The binder covers a largely helical face of an ArsR family transcriptional regulator, where leucine, alanine and tryptophan form a nonpolar patch bordered by serines, glutamines and aspartates. All structures and binding effects here are computed by a model rather than measured.

Target sequence: MSQEVLERLREASVPVFGNRYRAELMLALASADGRGVCLGDLAVARQVQASVYHAPMRALVEAGLARKLPRTVGERRRWYRRSDDDALWQCLADLLSRLAQAPVPMRVG

Starting nanobody: EVQLVESGGGLVQPGGSLRLSCAASGFFLLLHSMSWVRQAPGKGLEWVATIEALTNKTDYVDSVQGRFTISRDNAKKSLYLQMNSLRAEDTAVYYCARGPDDPFSGRGVIDKRGQGTLVTVSS

A model of the two together, with the target as the first chain:
């Protein structure tokens, strides 16, 4: 995913979802295979501090859109997976795709 | 659980057309780059076309540019390859492949591929 698309998602994420990092976090949950999302690995891939994902992921778990996976012995990293509502996640995936493709909003000087 | 199933291959005369389909399941198609690759008899795999995740930008190998069109229908969870002006050199088994565009999947993400569908272009 290009840096331009990522920045577009972040800019849209504030007015639409109330957090700069929620759109890309939801995108990560939607595109993950059955293993889910590790916040640390995502942060490395996105070149941000993992802490930027803590509040938006907590909100998604509280809303029932994601769940924290149980930690296995020896695993220090936290894994999250999207909920099993495929119809809902299809709608979210469509929304996120449209936001990523949306024209850049009019600039204010 | 990720599955890709190709169909639509067959025998066609030079200059003819075919439309290949790929049914995708177990993932949200629109969120992944998808490709068609082909293998001619006795040859290695050749990349044919890609449709990029999210942006839907398309790219093609030079030998098919202008003749083939990759597209997808996210509601039907299907990827397509429209092949026009077919030539004998297009004879191959065509595979639908999920590409490495997802940064969370690591280096191995490109490795989902269907069983293939045979296209034979012959007089």
């Amino acid at each position: 995913m290009s840096q331009e698309v990522l920045e577009r998602l972040r800019e849209a994420s504030v007015p639409v979802f109330g957090n700069r990092y929620r759109a890309e976090l939801m995108l990560a949950l939607a595109s993950a295979d059955g293993r889910g999302v590790c916040l640390g690995d995502l942060a490395v891939a996105r070149q941000v501090q993992a802490s930027v994902y803590h509040a938006p992921m907590r909100a998604l778990v509280e809303a029932g859109l994601a769940r924290k996976l149980p930690r296995t012995v020896g695993e220090r990293r936290r894994w999250y997976r999207r909920s099993d509502d495929d119809a809902l996640w299809q709608c979210l995936a469509d929304l996120l795709s449209r936001l990523a493709q949306a024209p850049v909003p009019m600039r204010v000087g | 659980e990720v599955q890709l199933v190709e169909s639509g291959g067959g025998l066609v005369q030079p200059g003819g057309s075919l439309r290949l389909s790929c049914a995708a399941s177990g993932f949200f198609l629109l969120l992944h780059s998808m490709s068609w690759v082909r293998q001619a008899p006795g040859k290695g795999l050749e990349w044919v076309a890609t449709i990029e995740a999210l942006t839907n930008k398309t790219d093609y190998v030079d030998s098919v540019q202008g003749r083939f069109t990759i597209s997808r229908d996210n509601a039907k969870k299907s990827l397509y390859l429209q092949m026009n002006s077919l030539r004998a050199e297009d004879t191959a088994v065509y595979y639908c492949a999920r590409g490495p565009d997802d940064p969370f999947s690591g280096r191995g993400v490109i490795d989902k591929r269907g069983q293939g569908t045979l296209v034979t272009v012959s007089s």

Numbering is sequential along each chain, with no antibody scheme. The binder's CDR1 loop lays F28, L30 and L31 around target A93, while L54 in CDR2 reaches target L27 and A100. In CDR3, R98 forms a salt bridge with target D33. All changes are to the binder, and each variant is compared with the baseline, the best design so far.

## Variant 1: S33D, L54F

S33D with L54F leaves predicted binding about the same. Binder position 33 makes no lasting contact either way. F54 keeps leucine's neighbours, target M1, L27, S97 and A100, but loses its backbone hydrogen bond to Q101. Neither change is kept.

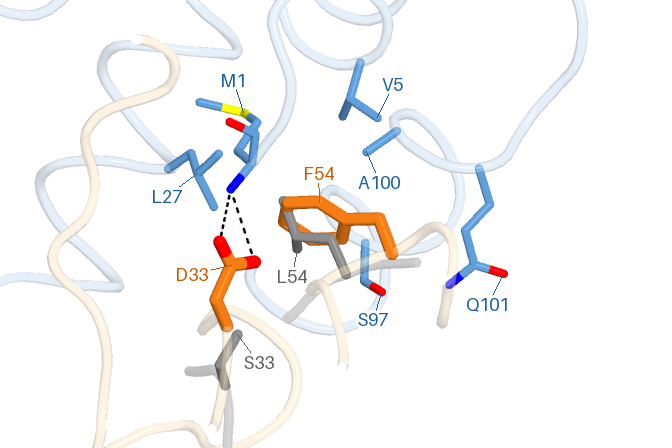
L54F and S33D, with old side chains gray, new ones orange, and target residues including L27, S97 and Q101 blue. The close-ups each come from a single predicted structure, whose polar contacts are dashed; some don't hold up in repeat predictions, and the text doesn't count them.

## Variant 2: L30N, H32F

With L30N and H32F in CDR1, the nanobody is predicted to bind more tightly. Leucine rested against target A93, D94 and S97, whereas asparagine hydrogen-bonds to D94 and the A93 backbone, plausibly suiting this polar rim better. F32 trades histidine's hydrogen bond to the target S31 backbone for packing. Either could be responsible, and both enter the baseline.

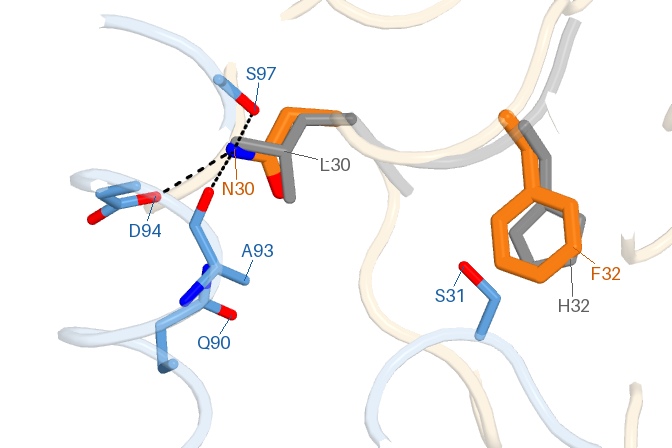
L30N and H32F with target S31, A93 and D94.

## Variant 3: F28Y, L54E

Combining F28Y and L54E makes predicted binding far weaker, and the model cannot place the binder reliably. The added hydroxyl may fit poorly near target W89, or glutamate's charge may be unwelcome beside target L27.

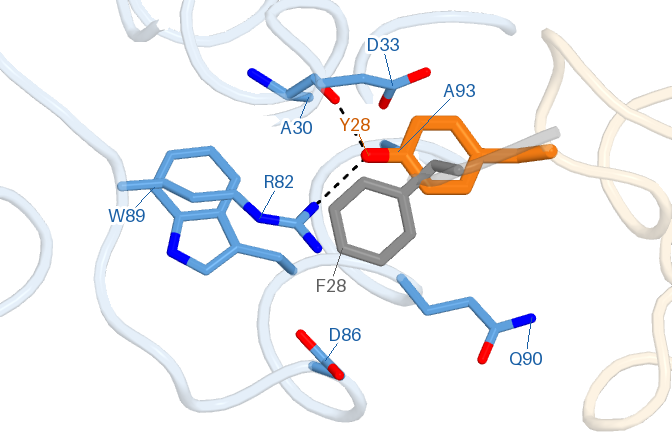
F28Y with target A30, R82, W89 and A93.

## Variant 4: L31W, L54Y, D102I, D111N

The variant carrying L31W, L54Y, D102I and D111N is predicted to bind much more weakly, with no trustworthy structure. Tryptophan may overfill leucine's space among target L27, A30 and A93, and D102I removes a salt bridge to target R46.

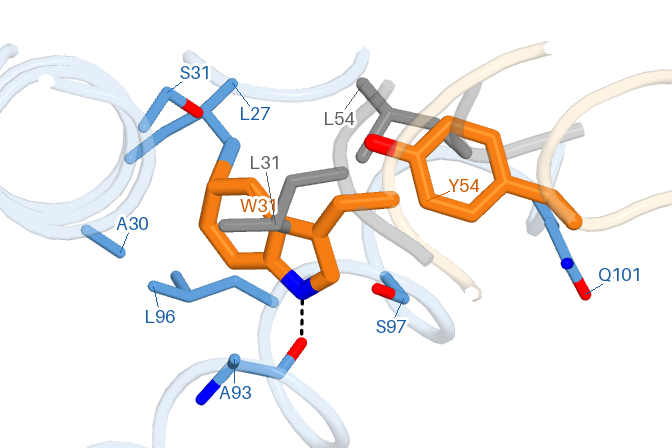
L31W and L54Y with target L27, A30, A93 and S97.

## Variant 5: L54F, P103L

L54F paired with P103L makes little predicted difference, so the baseline stands. F54 reproduces leucine's contacts. In CDR3, L103 adds target M1 to proline's contact with L27, while binder N30 loses its bond to the target A93 backbone.

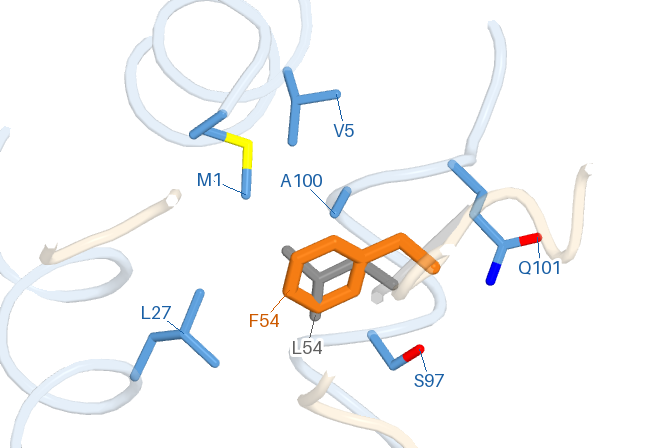
L54F with target M1, L27, S97 and A100.

## Variant 6: L54F, N56G

L54F and N56G give tighter predicted binding and join the baseline. F54 keeps target L27, S97 and Q101 but leaves M1 and A100, and G56 gives up a faint contact with Q101. Binder F28 now reaches target D86, and binder N30 bonds to target Q90 instead of A93. Since L54F brought no gain in earlier pairings, glycine's flexibility may be helping CDR2 settle.

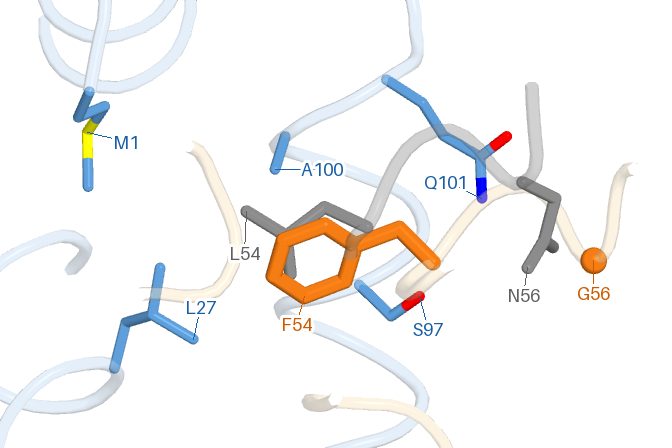
L54F and N56G with target L27, S97 and Q101.

## Variant 7: N30S, L31F, T55D, D101P

Predicted binding falls sharply with N30S, L31F, T55D and D101P. S30 bonds to target S97 instead of Q90 and D94. The larger F31 touches more of the target, including L96, but binder F28 loses target R82 and D86, suggesting that CDR1 is nudged out of position.

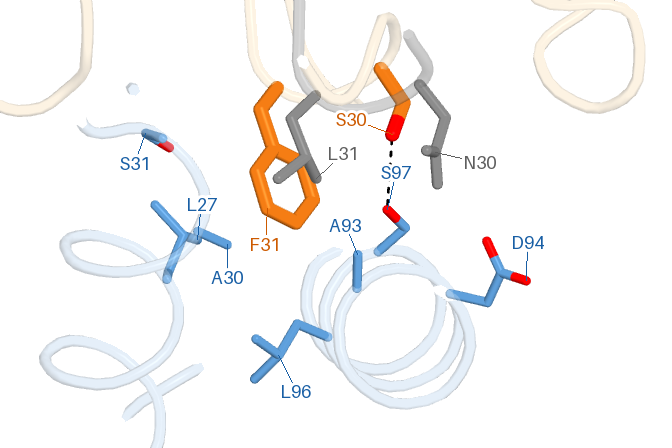
L31F and N30S with target L27, D94, L96 and S97.

## Variant 8: T55D, P100K, D101G, P103L

Together, T55D, P100K, D101G and P103L leave predicted binding essentially unchanged and are not kept. D55 lies against target Q101 as threonine did. The three CDR3 positions have marginal contact at most, which may explain their tolerance.

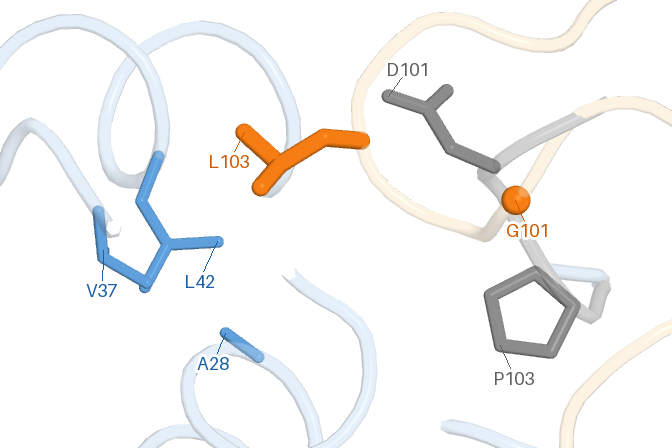
P103L and D101G, with the old binder overlaid on the new pose, and target A28, V37 and L42.

## Variant 9: N30R, T55S, P100K, D101S

With N30R, T55S, P100K and D101S, the binder is expected to hold far more weakly. R30 forms a salt bridge with target D94, but loses the Q90 bond and approaches the target's positive R98. Binder F28 and K77 both lose target D86. The other changed residues hardly meet the target, making arginine the likeliest cause.

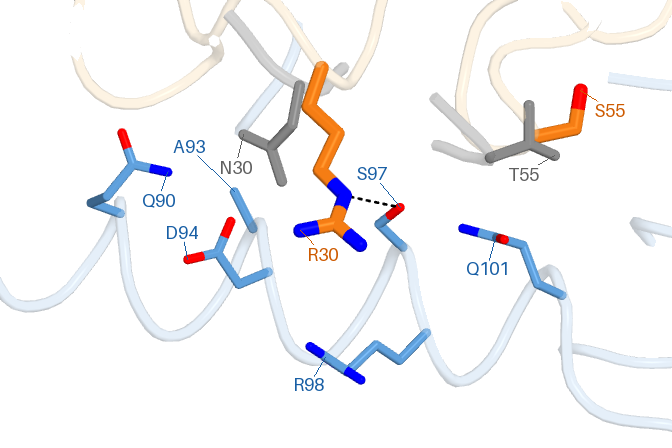
N30R and T55S with target D94, R98 and Q101.

## Variant 10: F28P, D101Y

F28P plus D101Y greatly weakens predicted binding and leaves the placement uncertain. D101 only grazed target S31, whereas F28 spanned target A30, R82, D86, W89, Q90 and A93. Losing that ring probably matters more.

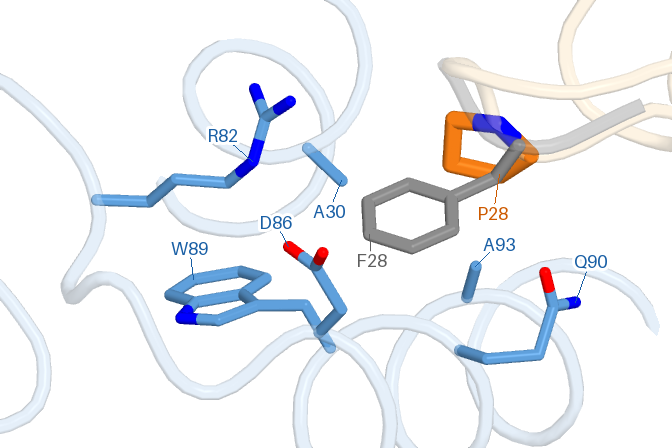
F28P with target R82, D86 and W89.

## Variant 11: N30R, D101G

The N30R and D101G pair is predicted to bind far more weakly. Arginine exchanges the bonds to target Q90 and D94 for one to S97, again near target R98. D101G was tolerated in variant 8, which points to lost bonds and charge repulsion at position 30.

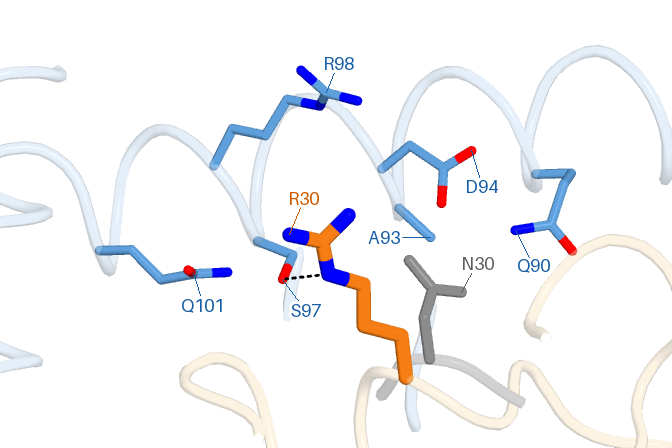
N30R with target Q90, D94, S97 and R98.

## Variant 12: F28L, F54I, D101S, F104M

Much weaker binding is predicted for F28L, F54I, D101S and F104M. Three aromatic rings go at once: position 28 loses target R82 and D86, position 54 loses target L27, and position 104 loses target V5 and L27. Greasiness alone apparently cannot replace their broad shapes.

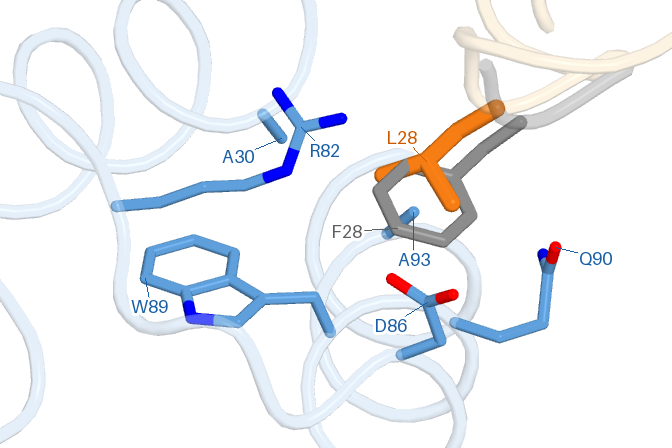
F28L with target R82, D86, W89 and A93.

## Variant 13: L31I, F32I, F54Y, F104V

L31I, F32I, F54Y and F104V bring a large drop in predicted affinity. I31 and Y54 keep and extend their contacts, but I32 leaves target S31 and V104 leaves target M1, V5 and L27. The missing rings may be responsible, as may isoleucine's different branching at 31.

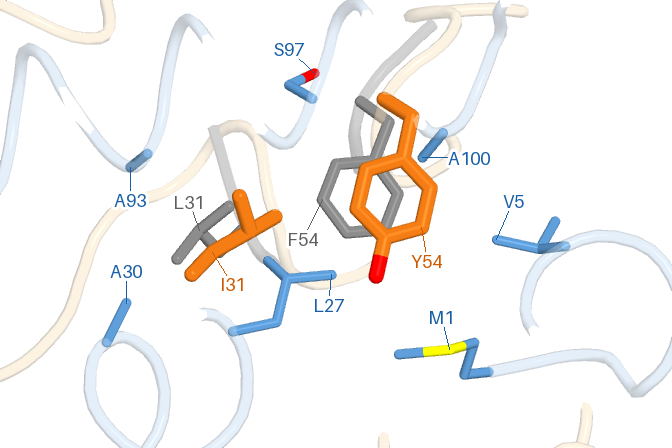
F54Y and L31I with target V5, L27, A30 and S97.

## Variant 14: L31I, T55I, R98P, D101N

A binder with L31I, T55I, R98P and D101N is predicted to bind much more weakly. Both isoleucines retain their predecessors' contacts. The clearest loss is the salt bridge from binder R98 to target D33, and proline may also distort the base of CDR3.

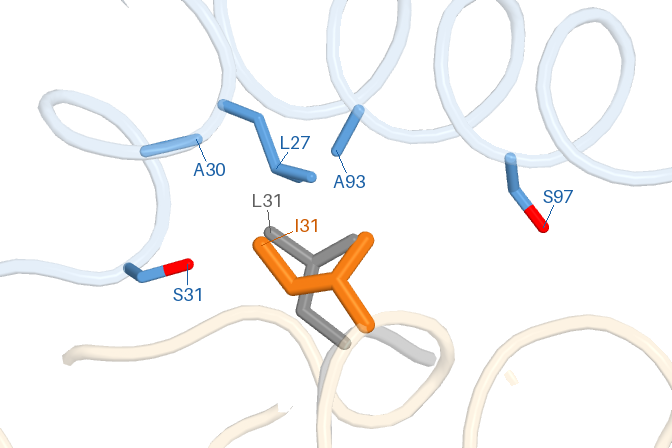
L31I with target L27, A30, S31 and A93.

## Variant 15: R98W, P103Q

R98W and P103Q weaken predicted binding severely. The nanobody docks differently, with W98 against target L95 and Q103 brushing target P105. Losing the salt bridge to target D33 plausibly removes an anchor for the earlier orientation.

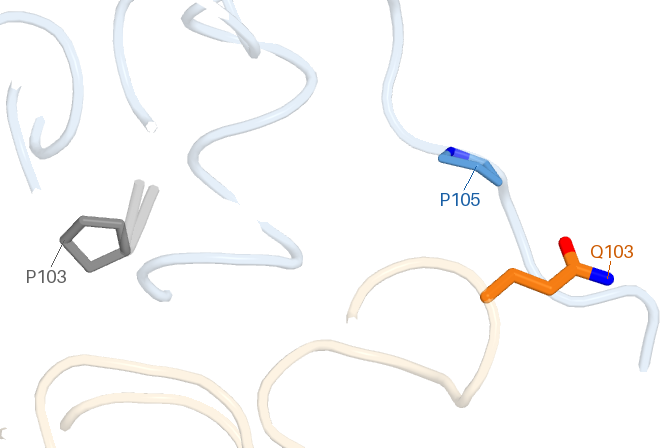
P103Q with target P105, the old binder overlaid on the new pose.

## Variant 16: N30S, T55N

For N30S with T55N, computed binding is far weaker. Serine loses the hydrogen bonds to target Q90 and D94, perhaps because it is too short, and N55 only skims target Q101. Binder F28 and K77 again lose target D86.

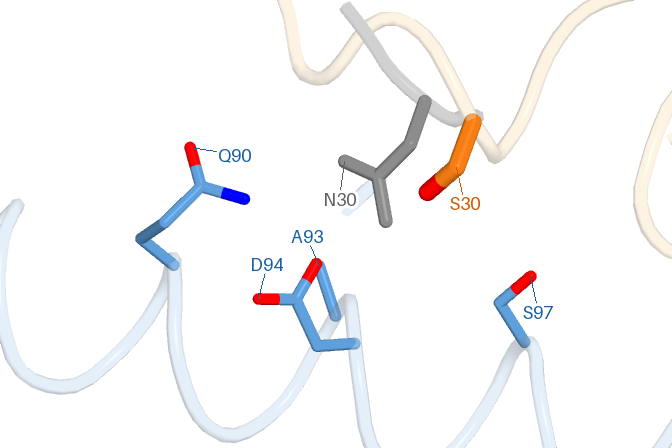
N30S with target Q90, D94 and S97.

## Variant 17: A53K, P100R, P103L, S105G

With A53K, P100R, P103L and S105G, the nanobody is predicted to bind more tightly, and all four are kept. Where proline made no lasting contact, R100 forms a salt bridge with target D33 and a hydrogen bond to the S31 backbone. K53 and G105 graze the target's N terminus, L103 stays clear, and binder D101 gains a bond to the target M1 backbone. Arginine is the likeliest contributor, though it is not tested alone.

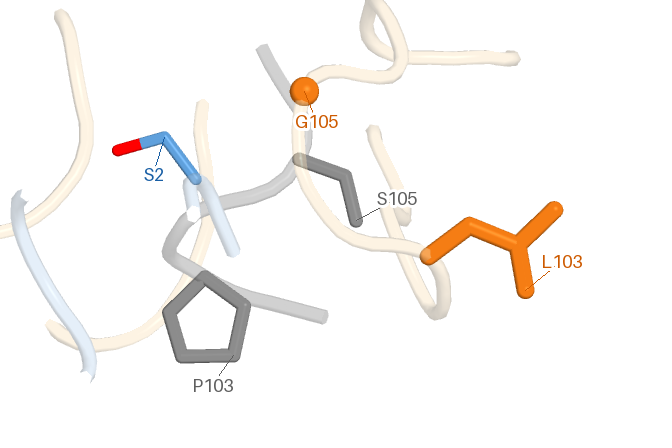
P103L and S105G with target S2, the old binder overlaid on the new pose.

## What the target favors

The best design is variant 17, which carries L30N, H32F, A53K, L54F, N56G, P100R, P103L and S105G. It is predicted to bind far more tightly than the start, with a confidently modelled interface.

Final sequence: EVQLVESGGGLVQPGGSLRLSCAASGFFLNLFSMSWVRQAPGKGLEWVATIEKFTGKTDYVDSVQGRFTISRDNAKKSLYLQMNSLRAEDTAVYYCARGRDDLFGGRGVIDKRGQGTLVTVSS

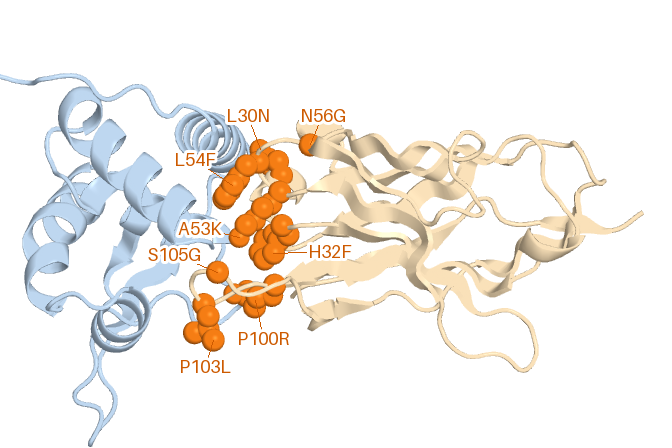
The final complex, with the target pale blue, the binder pale orange and changed side chains as orange spheres.

The predictions favor a closely fitted nonpolar core: binder F28 against target W89 and A93, L31 among target L27, A30 and A93, and leucine or phenylalanine at 54 beside target L27. Around it, they favor asparagine at 30 for target Q90 and D94, and arginines at 98 and 100 for target D33. Rings at binder positions 32 and 104 and glycine at 56 also appear useful.

Because changes came in groups, individual effects remain inferences. Still, the predictions argue against replacing binder F28 or R98, enlarging or rebranching L31, and putting serine or arginine at 30.